# Designing a nanobody against RsfS

The target is the ribosomal silencing factor RsfS from Planctomycetaceae, possibly a single domain of it.

Target sequence: MTNATQTRVSKTDGQVTAIRSEAVVQRALENACRIANVCDEYRGLDTVVLDLTQVTPLFDYFVVTTGKSRRQLHAIADHSDDAMRDVGSQRRSTSGYETEWVCQDYGDVVLHVFSPDARNLYDLENLWADAPRVDWQAAVNNA

The site spans strands, helices and loops, mixing aromatic and aliphatic side chains with polar and charged ones.

Starting nanobody: DVQLQASGGGSVQAGGSLRLSCVASQNIDSINLIGWYRQVPGSQRERVALIVNRLNNYAGSVEGRFTISRDNAKNSIYLQMNNLKPEDSAVYYCRAFRGREYWGQGTQVTVSS

A model of the two together, with the target as the first chain:
């Protein structure tokens, strides 16, 4: 199997198998909830986890939260990165770190940390209004 | 500042195809949002297709017919428009967010019956 790197291309040419195993999707869910919990610990407001598993094969979850100051945006982003590093998840990229919209991409999960004004302006939740929301607090409490 | 230069508009018959290009004056690798809007005279600009991080988002009216793509080496995004309809006629603008929003000058698309 199995897990993190197992969505493997077969050596039998002509068949590229990009099937996401249940274990990979479950790990992505755990990671999204881990990041959401960090957002809450650092007083992020209105933290939402969007389930994109039926929208694209490229991502599993967006975690969206709001910080009131540049310092808080950075604290949420930096401590989320620490938590992900602790479980072996490497950050693929960061964009907007010095702006009002910090985006940290871990492959399976992407963290979006907004100022209040930027969150309203870009309204990612409305762009994917049909994506299910994860009850991340229940998931964290049951872990 | 980011300058955006849109091109590729033109006139086509219904059912035809066009490919729009937007070239940015700066590296687009770290742009949180980039994409296309369109406007018909007398109306507000409406979303057509966006790239947010690596995820594409399409307006329902164009889904399945339009494809947005990105070439970071050329600081460019593209909009492949297939099966064009007269209601797709508009000025198409590219938009990017990098600390603030930036708009291109637009390129006209005209689809005749």
């Amino acid at each position: 199997m199995t897990n993190a790197t197992q969505t493997r291309v077969s050596k039998t040419d002509g068949q590229v198998t990009a099937i996401r195993s249940e274990a990979v999707v479950q790990r992505a869910l755990e990671n999204a909830c881990r990041i959401a919990n960090v957002c809450d610990e650092y007083r992020g407001l209105d933290t939402v986890v969007l389930d994109l598993t039926q929208v694209t094969p490229l991502f599993d979850y967006f975690v969206v939260t709001t910080g009131k100051s540049r310092r808080q945006l950075h604290a949420i982003a930096d401590h989320s990165d620490d938590a992900m590093r602790d479980v072996g998840s490497q950050r693929r990229s960061t964009s907007g770190y010095e702006t009002e919209w910090v985006c940290q991409d871990y492959g399976d999960v992407v963290l979006h940390v907004f100022s209040p004004d930027a969150r309203n302006l870009y309204d990612l939740e409305n762009l994917w209004a049909d994506a299910p929301r994860v009850d991340w607090q229940a998931a964290v409490n049951n872990a | 500042d980011v300058q955006l230069q849109a091109s590729g508009g033109g006139s086509v018959q219904a059912g035809g195809s066009l490919r729009l290009s937007c070239v940015a004056s700066q590296n687009i690798d770290s742009i949180n949002l980039i994409g296309w809007y369109r406007q018909v005279p007398g109306s507000q600009r409406e979303r057509v297709a966006l790239i947010v991080n690596r995820l594409n988002n399409y307006a329902g009216s164009v889904e399945g017919r339009f494809t947005i793509s990105r070439d970071n080496a050329k600081n460019s995004i593209y909009l492949q428009m297939n099966n064009l309809k007269p209601e797709d006629s508009a000025v198409y603008y590219c938009r990017a967010f990098r600390g603030r929003e930036y708009w291109g000058q637009g390129t006209q698309v005209t689809v005749s019956s």

Residues are numbered sequentially along each chain, not by an antibody scheme. All structures and binding outcomes here are computed, not measured.

## Ser30Arg + Asn53Val

Q: If you try Ser30Arg + Asn53Val in the binder, what outcome do you anticipate?

A: A predicted improvement, making this the best design so far. In CDR2, Val53 trades a hydrogen bond to target Asp105 for packing against target Phe59, Cys103 and Asp105. In CDR1, Arg30 only grazes the target, while binder Asn32 gains contact with target Cys103. Nonpolar packing may explain the gain, though neither mutation is tested alone.

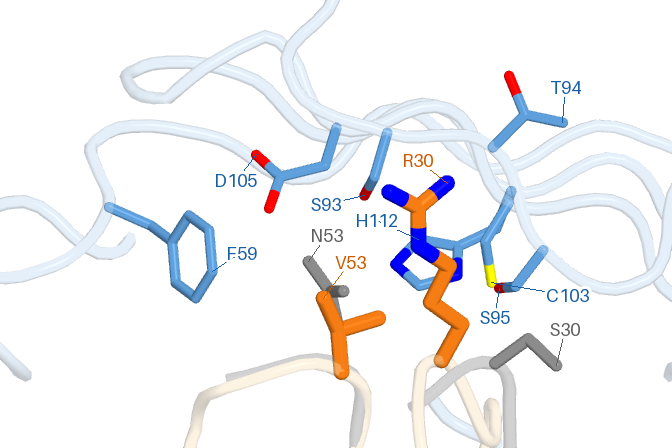
Ser30Arg + Asn53Val, old side chains in gray and new in orange, with target residues including Phe59, Ser95 and Asp105 in blue. Each close-up shows one of several predicted models, with close polar atoms joined by dashes; the description keeps to bonds found in a majority of the models.

## Leu55Tyr + Arg95Tyr

Q: What happens to binding with Leu55Tyr + Arg95Tyr?

A: Predicted binding gets far weaker, and no reliable complex emerges. CDR2's Leu55 normally nestles among target Thr56, Phe59, Phe62 and Trp128, while CDR3's Arg95 rests on target Tyr122. Tyrosine may be too bulky or polar for the leucine's pocket, but either mutation could be responsible.

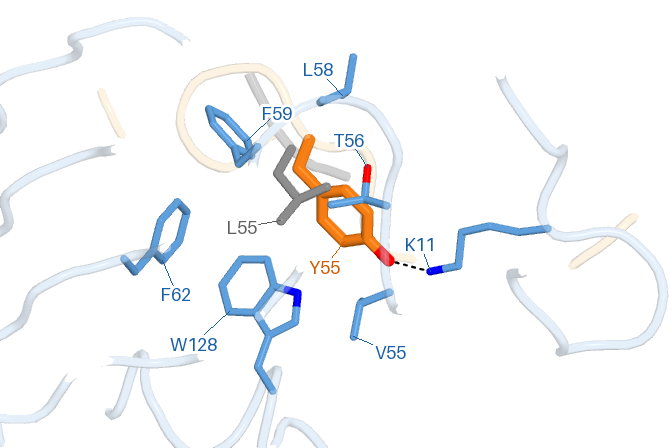
Leu55Tyr with target Thr56, Phe59, Phe62 and Trp128.

## Val53Ser + Glu101Val

Q: How does Val53Ser + Glu101Val affect target engagement?

A: Weaker engagement is predicted. Binder Ser53 merely brushes the patch that valine covers, and binder Asn32 loses target Cys103. CDR3's Val101 gains packing against target Tyr122, apparently too little to offset the smaller, polar serine.

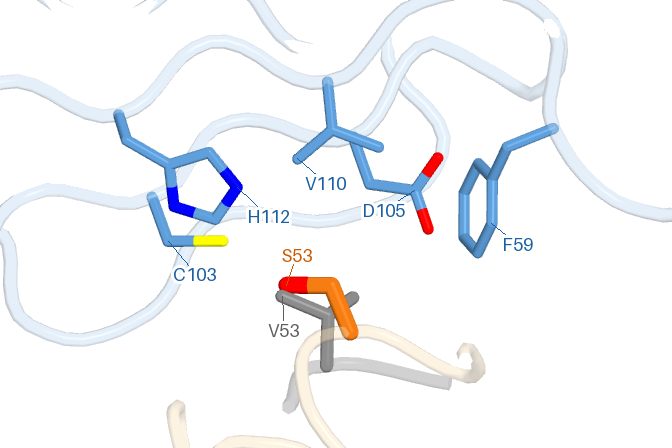
Val53Ser with target Phe59, Cys103 and Asp105.

## Asn32Leu + Glu101Leu

Q: Would I regret ordering Asn32Leu + Glu101Leu?

A: Probably; modelled binding gets worse. Binder Leu32 lies against target Ser95, Trp101 and Cys103 but lacks asparagine's hydrogen bonds to Ser95 and the Trp101 backbone. That loss plausibly outweighs binder Leu101's closer contact with target Leu121 and Tyr122.

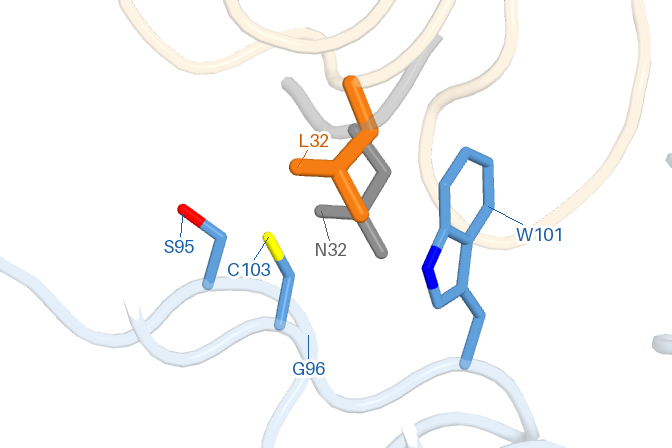
Asn32Leu with target Ser95, Trp101 and Cys103.

## Val53Pro + Phe97Ile

Q: Could Val53Pro + Phe97Ile cost the binder some grip?

A: Yes, the predicted grip loosens greatly, leaving no dependable pose. Proline may distort CDR2 where valine meets target Phe59. In CDR3, isoleucine removes the ring lying against target Trp101 and Tyr122. The two effects cannot be separated.

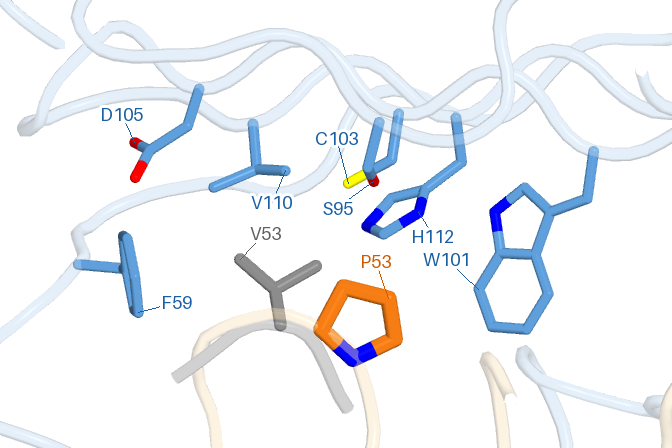
Val53Pro with target Phe59, Cys103 and Asp105.

## Val53Asn + Asn57Tyr

Q: What would you anticipate from Val53Asn + Asn57Tyr?

A: A steep predicted decline, with the binder's placement uncertain. CDR2's Asn57 normally hydrogen-bonds to the backbone of target Leu127 and touches target Trp128. Since the starting nanobody docks with Asn53, suspicion falls mainly on Tyr57.

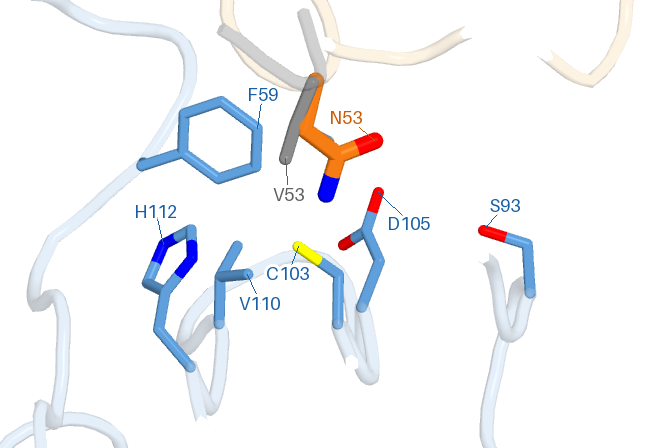
Val53Asn, laid onto the earlier design's pose, with target Phe59, Cys103 and Asp105.

## Arg54Trp + Asn56Ile + Phe97His

Q: What happens if we go with Arg54Trp + Asn56Ile + Phe97His?

A: Computed binding gets much weaker, without a credible pose. Tryptophan cannot reproduce the salt bridge from CDR2's Arg54 to target Asp105, and histidine offers target Trp101 and Tyr122 a more polar ring. Binder Asn56 only skims target Trp128 beforehand, but any of these mutations could contribute.

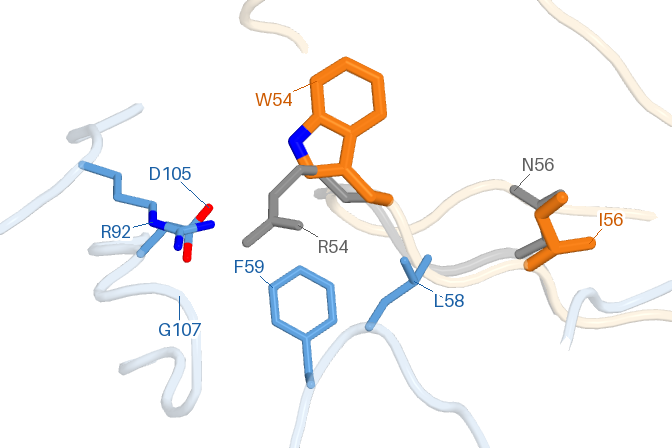
Arg54Trp + Asn56Ile with target Phe59, Arg92 and Asp105.

## Leu50Ile + Phe97Tyr

Q: What consequence do you predict for Leu50Ile + Phe97Tyr?

A: Stronger modelled engagement, so both mutations join Arg30 and Val53 in the best design so far. CDR2's Ile50 still meets target Leu127, and binder Tyr97 still meets target Trp101 and Tyr122. Tyrosine keeps the ring and adds a hydroxyl, but the unchanged contacts do not explain the gain.

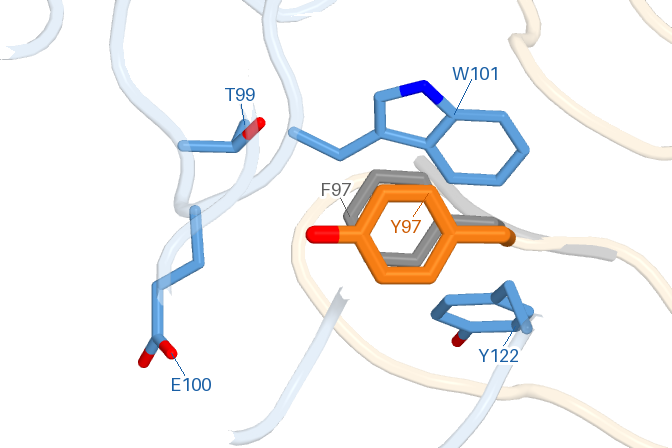
Phe97Tyr with target Thr99, Trp101 and Tyr122.

## Leu55Val + Gly99Leu

Q: Is Leu55Val + Gly99Leu an order I would regret?

A: Not really; predicted binding is about the same, and the variant is not kept. Binder Val55 retains leucine's partners, suggesting that a smaller aliphatic group fits. CDR3's Leu99, like glycine, hardly reaches target Thr99. Packing gains and losses elsewhere may cancel.

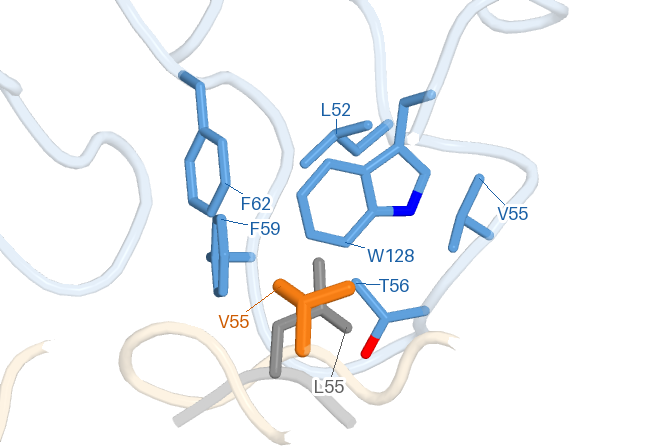
Leu55Val with target Thr56, Phe59, Phe62 and Trp128.

## Arg54Lys + Leu55Phe

Q: Could Arg54Lys + Leu55Phe cost some grip on the target?

A: Yes, the modelled grip loosens. Binder Lys54 keeps the salt bridge to target Asp105 and adds another to Asp60, but leaves target Phe59. Binder Phe55 exchanges target Thr56 and Phe59 for Leu52 and Asp60. Lost packing on Phe59 may outweigh the extra charge pairing.

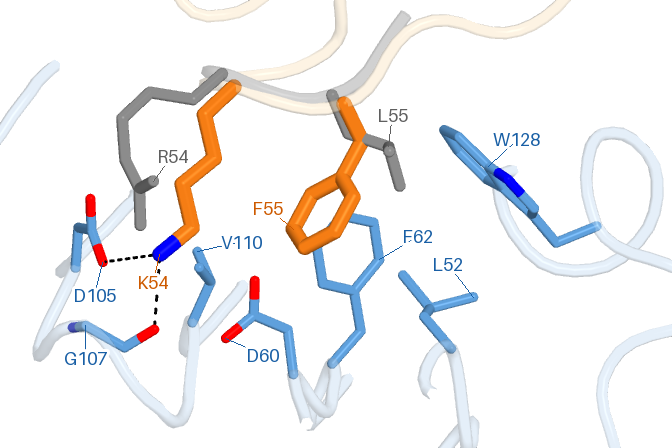
Arg54Lys + Leu55Phe with target Leu52, Asp60, Phe62 and Asp105.

## Arg30Leu + Arg54Gly + Gly99Ser

Q: What outcome do you anticipate for Arg30Leu + Arg54Gly + Gly99Ser?

A: A large predicted decline. Binder Gly54 gives up arginine's hold on the target: the Asp105 salt bridge, Phe59 packing and a hydrogen bond to the Gly107 backbone. Binder positions 30 and 99 remain peripheral, so losing Arg54 is the likeliest cause.

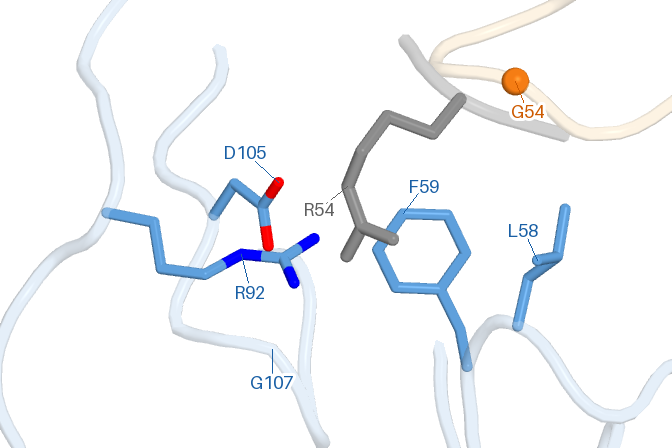
Arg54Gly with target Phe59, Asp105 and Gly107.

## Leu33Thr + Arg54Lys

Q: What happens to binding with Leu33Thr + Arg54Lys?

A: It is predicted to weaken sharply, with no trustworthy pose. CDR1's Leu33 normally contacts target Trp101 and Tyr122, rings that a small, polar threonine may cover poorly. The earlier Lys54 variant still docks, which points to Thr33 or the combination.

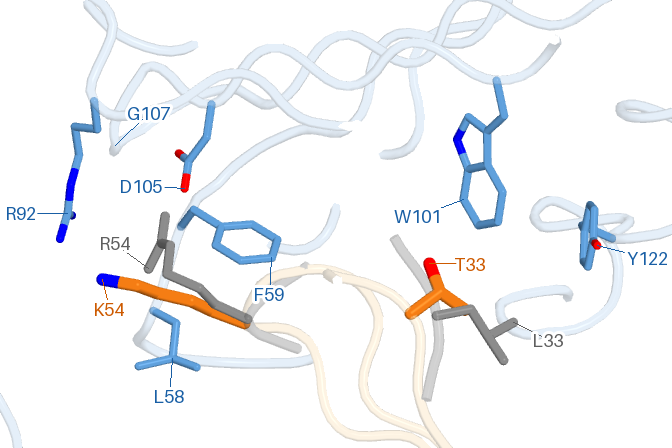
Leu33Thr + Arg54Lys, laid onto the earlier design's pose, with target Trp101, Asp105 and Tyr122.

## Leu55Ile + Asn57Tyr

Q: What does Leu55Ile + Asn57Tyr do to target engagement?

A: Far weaker engagement is expected. Binder Ile55 keeps leucine's partners, but Tyr57 loses the hydrogen bond to target Leu127's backbone while retaining its packing. Binder Glu101 also disengages from target Tyr122. Both Asn57Tyr variants fare badly, suggesting that the bond to Leu127 matters.

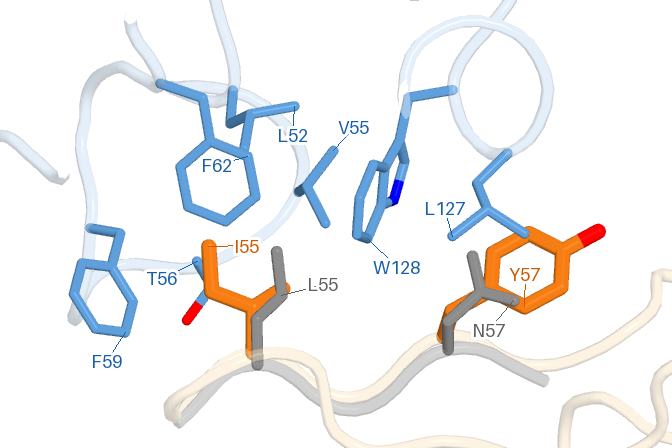
Leu55Ile + Asn57Tyr with target Phe59, Leu127 and Trp128.

## Arg30Tyr + Leu55Phe

Q: Would I regret choosing Arg30Tyr + Leu55Phe?

A: Probably; computed binding gets worse. Binder Tyr30 gains packing against target Ser93, but binder Phe55 again abandons target Thr56 and Phe59. The repeat suggests that a ring fits this pocket less well than leucine.

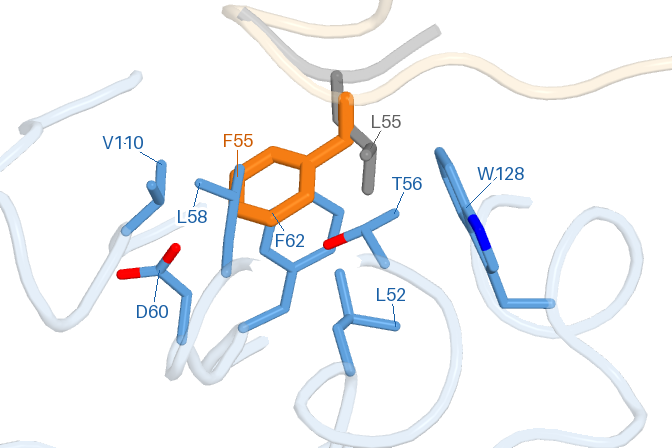
Leu55Phe with target Leu52, Thr56, Phe62 and Trp128.

## Arg95Asn + Tyr97His

Q: Could Arg95Asn + Tyr97His cost the binder some of its hold?

A: Yes, the predicted hold loosens greatly. Both CDR3 positions lose target Tyr122, and the binder shifts. Its Asn32 leaves target Trp101 and bonds to target Ser93 and Ser95. The original pair probably helps anchor the nanobody's orientation.

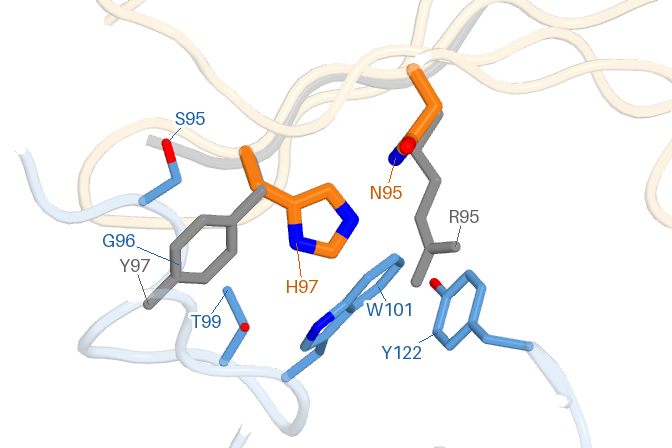
Arg95Asn + Tyr97His, the old binder laid onto the new pose, with target Ser95, Trp101 and Tyr122.

## Arg30Ser + Asn32Tyr + Leu33Phe

Q: If you try Arg30Ser + Asn32Tyr + Leu33Phe, what do you anticipate?

A: A predicted improvement, and the mutations are kept. Binder Tyr32 loses the hydrogen bond to target Ser95 but preserves that to target Trp101's backbone, unlike the earlier leucine. Binder Phe33 still meets target Trp101 and Tyr122, while Ser30 stays peripheral. The new rings may cover this aromatic surface better, though CDR2 contacts also rearrange and no mutation is isolated.

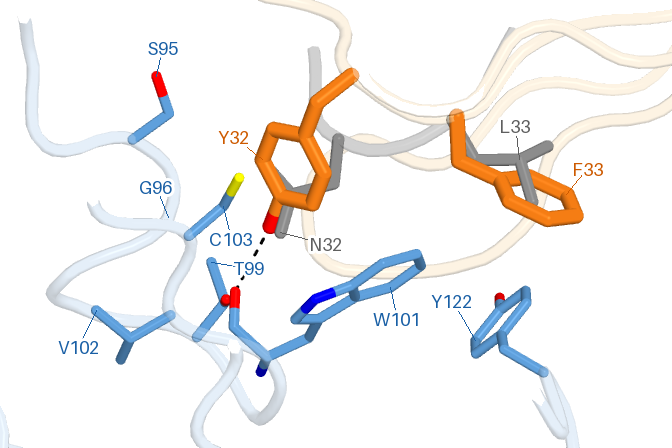
Asn32Tyr + Leu33Phe with target Ser95, Trp101, Cys103 and Tyr122.

## Asn32Tyr + Leu33Phe + Leu50Ile + Asn53Val + Phe97Tyr

These net mutations give the best design overall, predicted to bind far better than the start. In its confidently modelled interface, binder Tyr97 also hydrogen-bonds to target Thr99 and the Trp101 backbone, and binder Val53 rests against target Val110.

Final sequence: DVQLQASGGGSVQAGGSLRLSCVASQNIDSIYFIGWYRQVPGSQRERVAIIVVRLNNYAGSVEGRFTISRDNAKNSIYLQMNNLKPEDSAVYYCRAYRGREYWGQGTQVTVSS

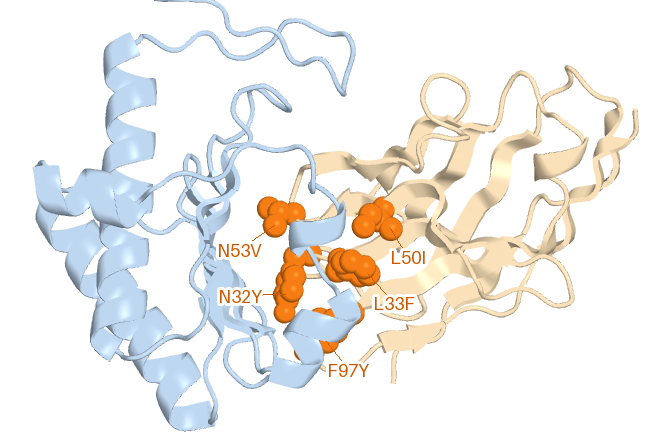
The final complex, target pale blue and binder pale orange, with side chains that differ from the start as orange spheres.

## What RsfS wants from a binder

Because mutations come in groups, preferences at single positions are inferences. Against target Trp101 and Tyr122, the predictions favor an aromatic cluster of binder Tyr32, Phe33 and Tyr97, supported by Arg95 and by hydrogen bonds to the target backbone.

In CDR2, they favor aliphatic residues at 50 and 52, a compact nonpolar valine at 53, and leucine or perhaps valine at 55. Binder Arg54 supplies both charge for target Asp105 and packing for target Phe59, while binder Asn57 bonds to target Leu127's backbone. Binder positions 30 and 99 appear secondary.

The predictions favor avoiding rings at binder positions 55 and 57, serine or proline at 53, leucine at 32, threonine at 33, histidine or isoleucine at 97, and replacement of Arg54 or Arg95.